The binding site on the ribosomal silencing factor RsfS poses a problem of mixed chemistry. Aromatic and aliphatic side chains lie among acidic groups and the exposed backbone of loops, so a binder has to cover greasy surface without leaving polar groups buried and unpaired. All structures and changes in binding described here came from computation, not measurement.

Target sequence: MRSIIGSLLEKKAHDVIVLDIRRISAMTDFVIIAGGSSDRQISSIANNLIDSIKKRPFGVEGLSGSRWVVIDYGDVIIHIIHDDLRPYYNLEGLWPDAKELIVEN

Starting minibinder, 92 residues: MSKREQKYKDIMQILEYARKSDAETAMYLLPWALTYLSRAKKDMSKEQIKEILKEMKEIVEEHAPEVPPDLEDLLKRILKRIKKFEEEVEEN

Folding the sequences together gives this model.
């Protein structure tokens, strides 16, 4: 997980949060949600992450449009969402009981 | 609750959110649900998988008239993936 967070911050992803859903979902252990200001930046963040992590994801969704990218590693799922979209979706609301860790540096 | 039942509920929760969202949001959430279904299906019954696929089709049909032109290719890919899943379920 530290290498994932480090990769996101390296490419200037912002408003990075980690949701611990181990007790409320069987989908994954953690969900990481990060913001990007442009499709170009989101593509750069996503590709850098995929290149830097040794294991292959089970799936990568949304990379071609790069407005909302989902990368599923099994034990961690990463959402990289365009700033224009993120407030409307309130993705954190899917898990209202999750423990949230805000990442700032 | 069993891990099988929880995995089914997790997907249905994503689908509920997608159904209540606008068309653009639904088009971004459905591929995620399909990716998760691919790795979770071994822990689900045929009946659970069929219900998930039915729900996804309903969500696509409900939102299709409002899907922006730049997401029409994504919509087509979602439908193609759902159909492929349906064929796989019927083969078992």

In the starting model, binder helix 1 ran past the target's S25–M27 loop and L94. Helix 2 lay across the target's strands, with the binder's W32 among mostly hydrophobic residues and its R39 paired with target D72. Each step modified the baseline, the best design up to that point.

## Step 1: T25F and P31Y

With T25F and P31Y in helix 2, the design was expected to be a weaker binder. The phenylalanine kept threonine's contact with target Y89 and added W68 and L91, while the tyrosine rested on target E61, as proline had. However, helix 1 lost some contacts with target A26 and M27, suggesting that the extra bulk disturbed the fit elsewhere.

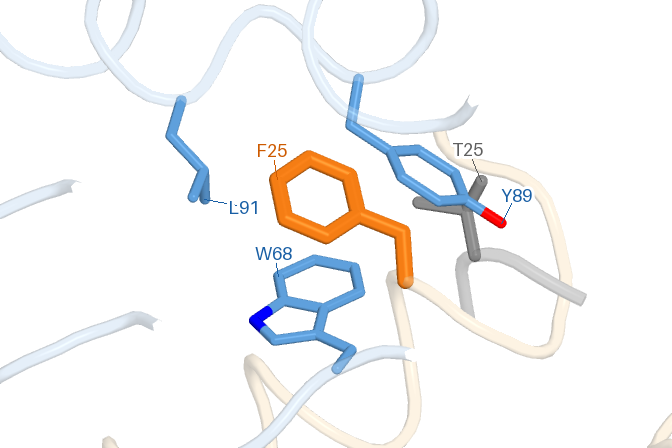
T25F near target W68, Y89 and L91, with the old side chain gray, the new one orange and target residues blue. Only one of the repeated predictions is pictured each time, with dashes for its possible hydrogen bonds; a bond that most other predictions lack is treated as absent in the text.

## Step 2: D10V and E24F

D10V and E24F gave what was expected to be a much weaker binder. No reliable pose emerged. In the baseline, binder D10 had hydrogen-bonded to target S25 and the backbone of A26 and M27, and binder E24 had formed a salt bridge with target R67. Neither hydrophobic replacement could supply those bonds, though either substitution might have been responsible.

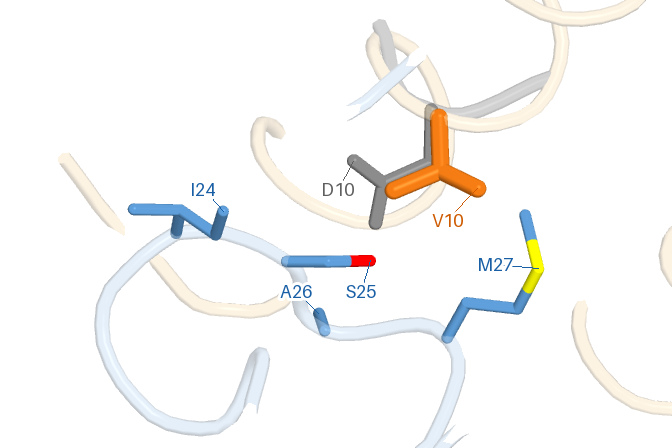
D10V laid onto the baseline pose, beside target I24, S25, A26 and M27.

## Step 3: Q6A and P31S

A weaker binder was also expected from Q6A with P31S. In helix 1, glutamine had lain against target S25 and A26, whereas alanine only grazed A26. The serine hydrogen-bonded to target E61, but that bond apparently did not offset the packing lost here and around binder W32 and T35.

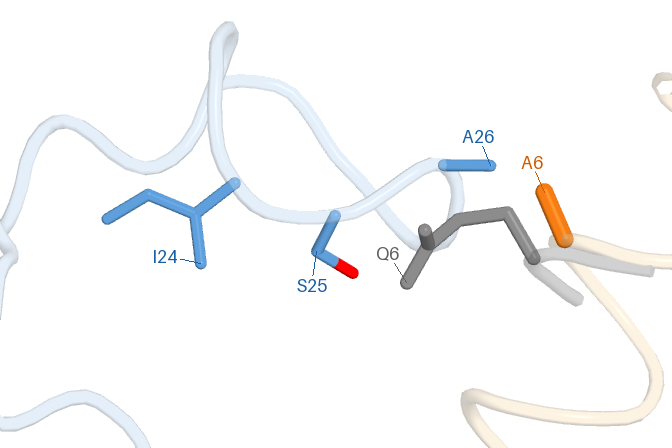
Q6A beside target I24, S25 and A26.

## Step 4: T35L

T35L alone was expected to make a much stronger binder, and it entered the baseline. The helix 2 threonine had contacted only target E61, to which it hydrogen-bonded. Leucine gave up that bond but spread across target F58, G59, E61 and D72, and binder S38 also met F58. Covering this strand surface with a larger nonpolar group was probably worth more than the hydrogen bond.

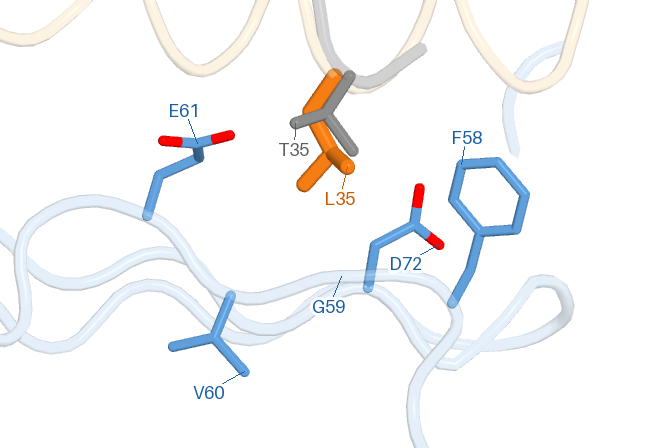
T35L against target F58, G59, V60, E61 and D72.

## Step 5: D10N and Y28H

The variant carrying D10N and Y28H was expected to be a far weaker binder. Asparagine kept the hydrogen bond to target S25 but lost those to the A26 and M27 backbone, plausibly because a carboxylate accepts bonds from backbone NH groups better than an amide does. Histidine stayed on target W68 and bonded to Y89, but lost tyrosine's contact with L85. The two effects could not be separated.

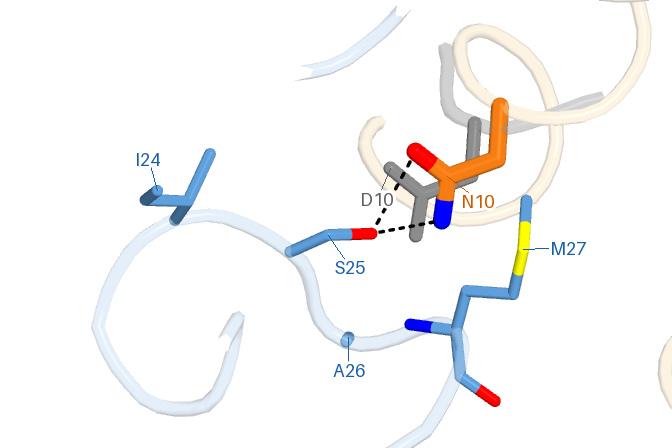
D10N beside target I24, S25, A26 and M27.

## Step 6: R39N

On its own, R39N produced what was expected to be a much weaker binder. Arginine had reached from helix 2 to form a salt bridge with target D72, hydrogen-bond to the M27 backbone and lie against F58 and G74. Asparagine managed only a hydrogen bond to D72, and binder L35 and S38 lost packing too. Both length and charge seemed to matter.

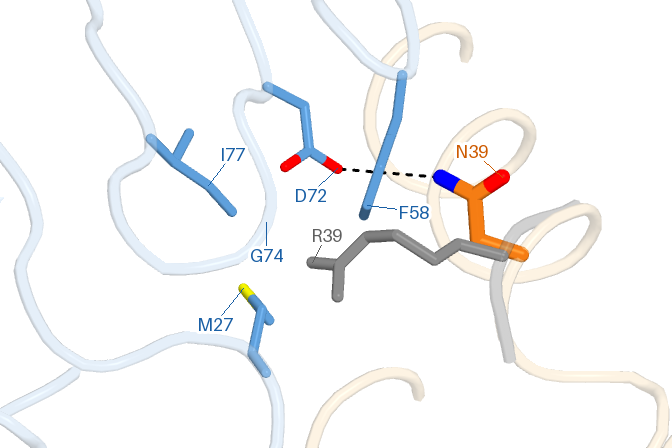
R39N among target M27, F58, D72, G74 and I77.

## Step 7: Y17Q and L35R

Together, Y17Q and L35R were expected to yield a weaker binder. Tyrosine had packed from helix 1 against target L91 and L94, but glutamine hardly reached L94. The arginine formed salt bridges with target E61 and D72, yet the pose shifted and binder D10 lost its bond to target S25. The new charge pairs apparently could not compensate.

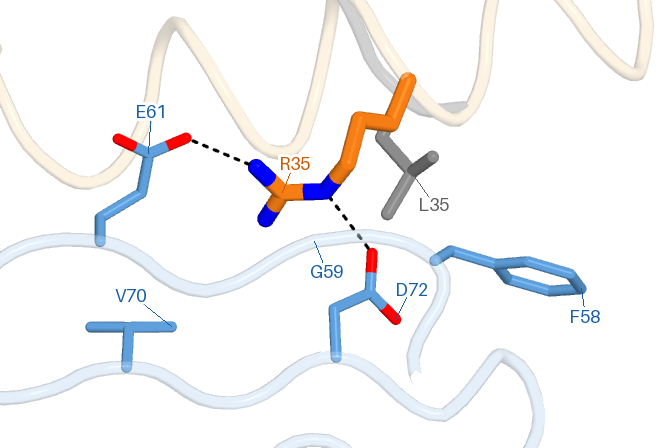
L35R near target F58, G59, E61, V70 and D72, with the old binder laid onto the new pose.

## Step 8: Q13W and P31Y

Combining Q13W and P31Y, the next design was expected to be a far weaker binder. Tryptophan retained glutamine's hydrogen bond to the target L94 backbone and added packing there, while tyrosine bonded to the target V60 backbone. Meanwhile binder K7, Y28 and L29 lost contacts with target A26, L85 and W68, respectively. The larger rings may have unsettled the interface, but the contacts did not clearly explain so large a drop.

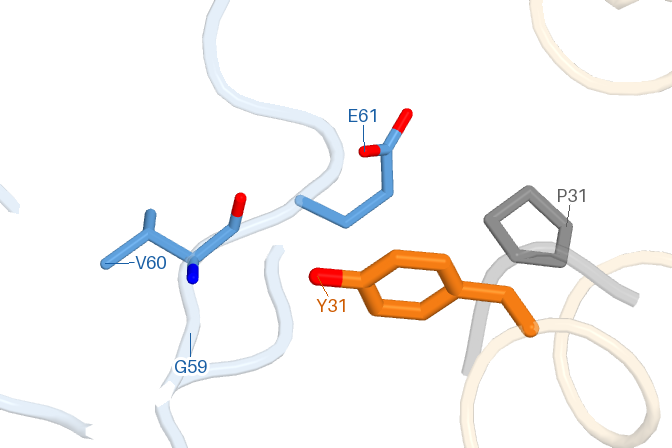
P31Y beside target G59, V60 and E61.

## Step 9: Y17F and Y36W

Y17F and Y36W were expected to give a stronger binder, and both were carried forward. Phenylalanine kept the packing on target L91 and L94 and added N90. In helix 2, tyrosine had touched only target M27, whereas tryptophan also reached T28 and I77 and hydrogen-bonded to D72. An indole, with its broad face and NH donor, suits such a mixed patch, although neither substitution was tested alone.

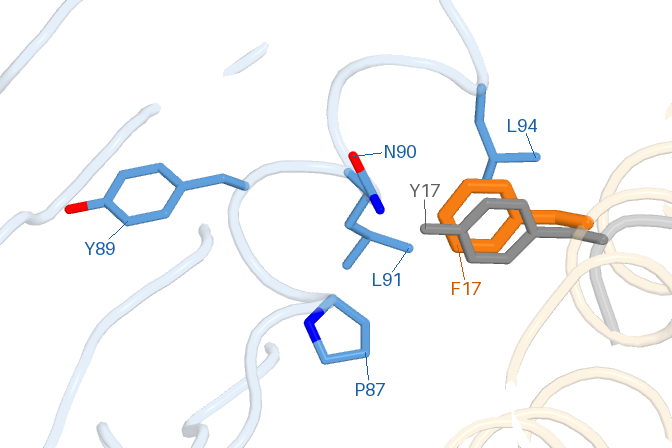
Y17F near target P87, Y89, N90, L91 and L94.

## Step 10: I14V and R39L

For I14V with R39L, the expectation was a weaker binder. Binder I14 had no persistent target contact in this baseline, and valine merely brushed target L94. Leucine at 39 kept contact with target F58 but surrendered the D72 salt bridge and the M27 backbone bond, the likelier source of the loss.

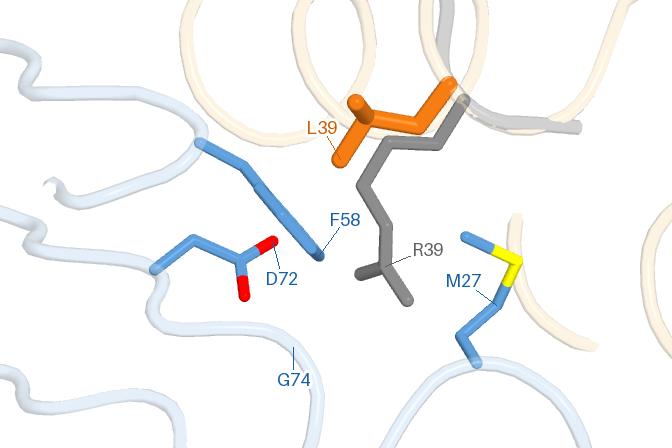
R39L among target M27, F58, D72 and G74.

## Step 11: Y28M

The single substitution Y28M was expected to leave a much weaker binder. Tyrosine had spanned target W68 and L85 from helix 2, while methionine touched only W68, and binder W32 lost contact with target L91. A broad, rigid ring probably seated this part of the helix better than a flexible chain.

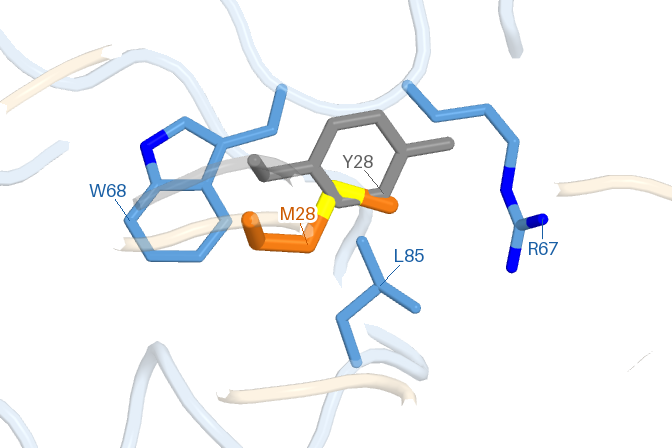
Y28M beside target R67, W68 and L85.

## Step 12: E24R and R77F

With E24R and R77F, a weaker binder was expected. Reversing the charge at binder position 24 preserved packing on target L85 but removed the salt bridge to R67, placing like charges near each other. In helix 4, phenylalanine packed on target E61 where arginine had only skimmed S64. The lost charge pair was a plausible cause, though not an isolated one.

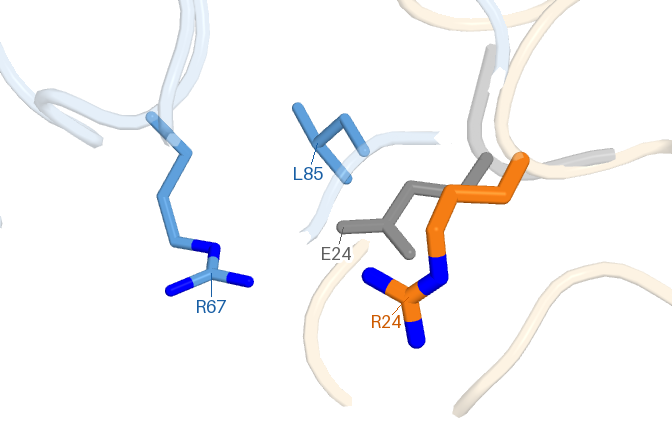
E24R beside target R67 and L85.

## Step 13: Y28I and R39L

Pairing Y28I with R39L was expected to make a far weaker binder. Like methionine, isoleucine touched target W68 but missed L85, and binder W32 again lost target L91. Leucine once more lacked arginine's bonds to target D72 and M27. The drop was larger than when R39L accompanied I14V, suggesting an added cost for removing the ring.

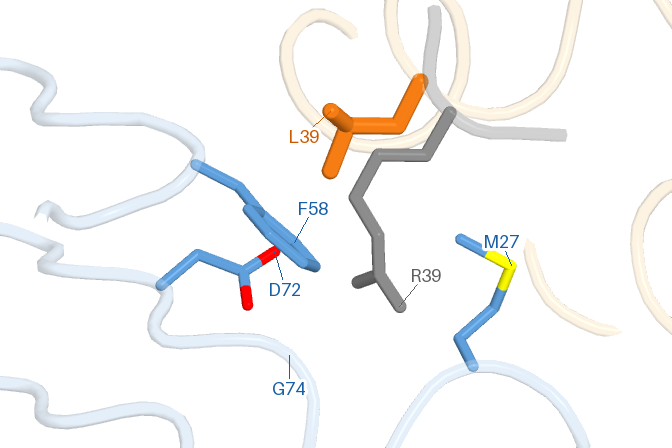
R39L near target M27, F58, D72 and G74.

## Step 14: A26G and W32V

A26G and W32V led to a design expected to be a much weaker binder. Tryptophan had nestled among target V70, I77, H79, L91, L94 and W95, and valine reached only H79. Emptying this hydrophobic patch was the probable cause. Binder position 26 made no stable target contact either way, although glycine could also have loosened helix 2.

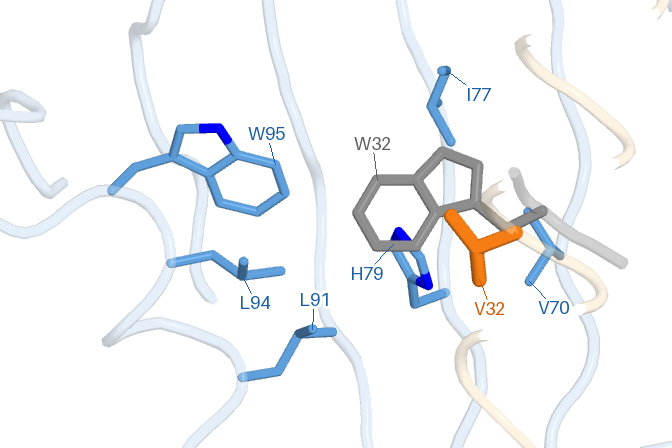
W32V among target V70, I77, H79, L91, L94 and W95.

## Step 15: Y28L and P31Y

Y28L with P31Y was likewise expected to be a far weaker binder. Leucine kept target W68 but not L85, and binder W32 lost target V70 and L91. Tyrosine at 31 gained packing and a backbone hydrogen bond at target V60, yet this did not rescue the design. The result matched the other replacements of binder Y28.

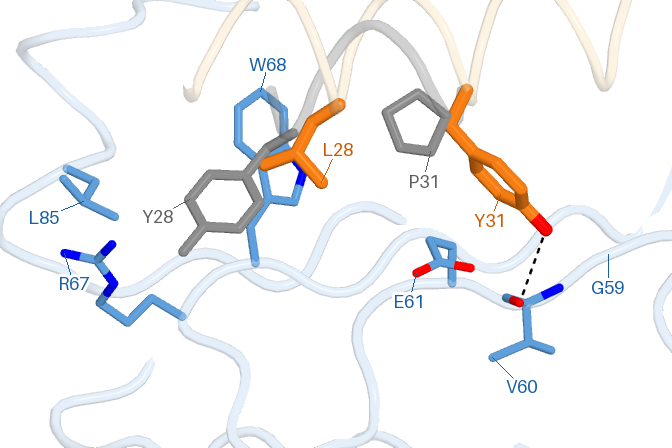
Y28L and P31Y near target G59, V60, E61, R67, W68 and L85.

## Step 16: K20R and T25A

K20R and T25A were expected to produce a stronger binder, and both were kept. In helix 1, lysine had made no lasting contact, and arginine only grazed target L94. Alanine exchanged threonine's contacts with target W68 and P87 for Y89, which the binder's loop residue D22 now packed against and hydrogen-bonded. The smaller side chain may have made room for Y89, though credit belonged to the pair.

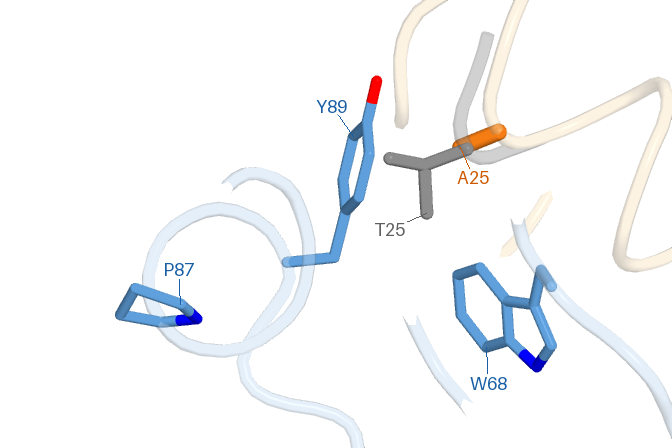
T25A near target W68, P87 and Y89.

## What the target asks of a binder

The best design combined T35L, Y17F, Y36W, K20R and T25A. It had a confidently modelled interface and was expected to be a much stronger binder than the start.

Final sequence: MSKREQKYKDIMQILEFARRSDAEAAMYLLPWALLWLSRAKKDMSKEQIKEILKEMKEIVEEHAPEVPPDLEDLLKRILKRIKKFEEEVEEN

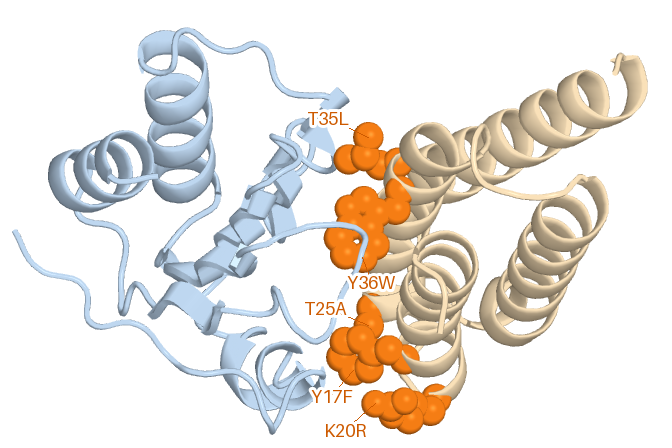
The final complex, with the target pale blue, the binder pale orange and side chains that differ from the start as orange spheres.

The predictions favored a hydrophobic center on helix 2, with binder W32 in the patch around target V70, L91 and W95, Y28 on target W68, and L35 over target G59 and D72. Around it they favored charged groups with specific partners: binder R39 for target D72 and the M27 backbone, D10 for the target's S25–M27 loop, and E24 for target R67. Binder F17 on target L91 and L94, W36 by target M27 and D72, and a small residue at 25 beside target Y89 completed the preferred surface. The evidence was firmest at 28, 35 and 39, where substitutions were tested alone.

The predictions argued against aliphatic replacements for binder Y28, shrinking W32, and removing the charges at 10, 24 or 39. Every design with tyrosine at 31 also fared worse, though always alongside another substitution. New contacts were of little predicted value when established packing or loop hydrogen bonds were lost with them.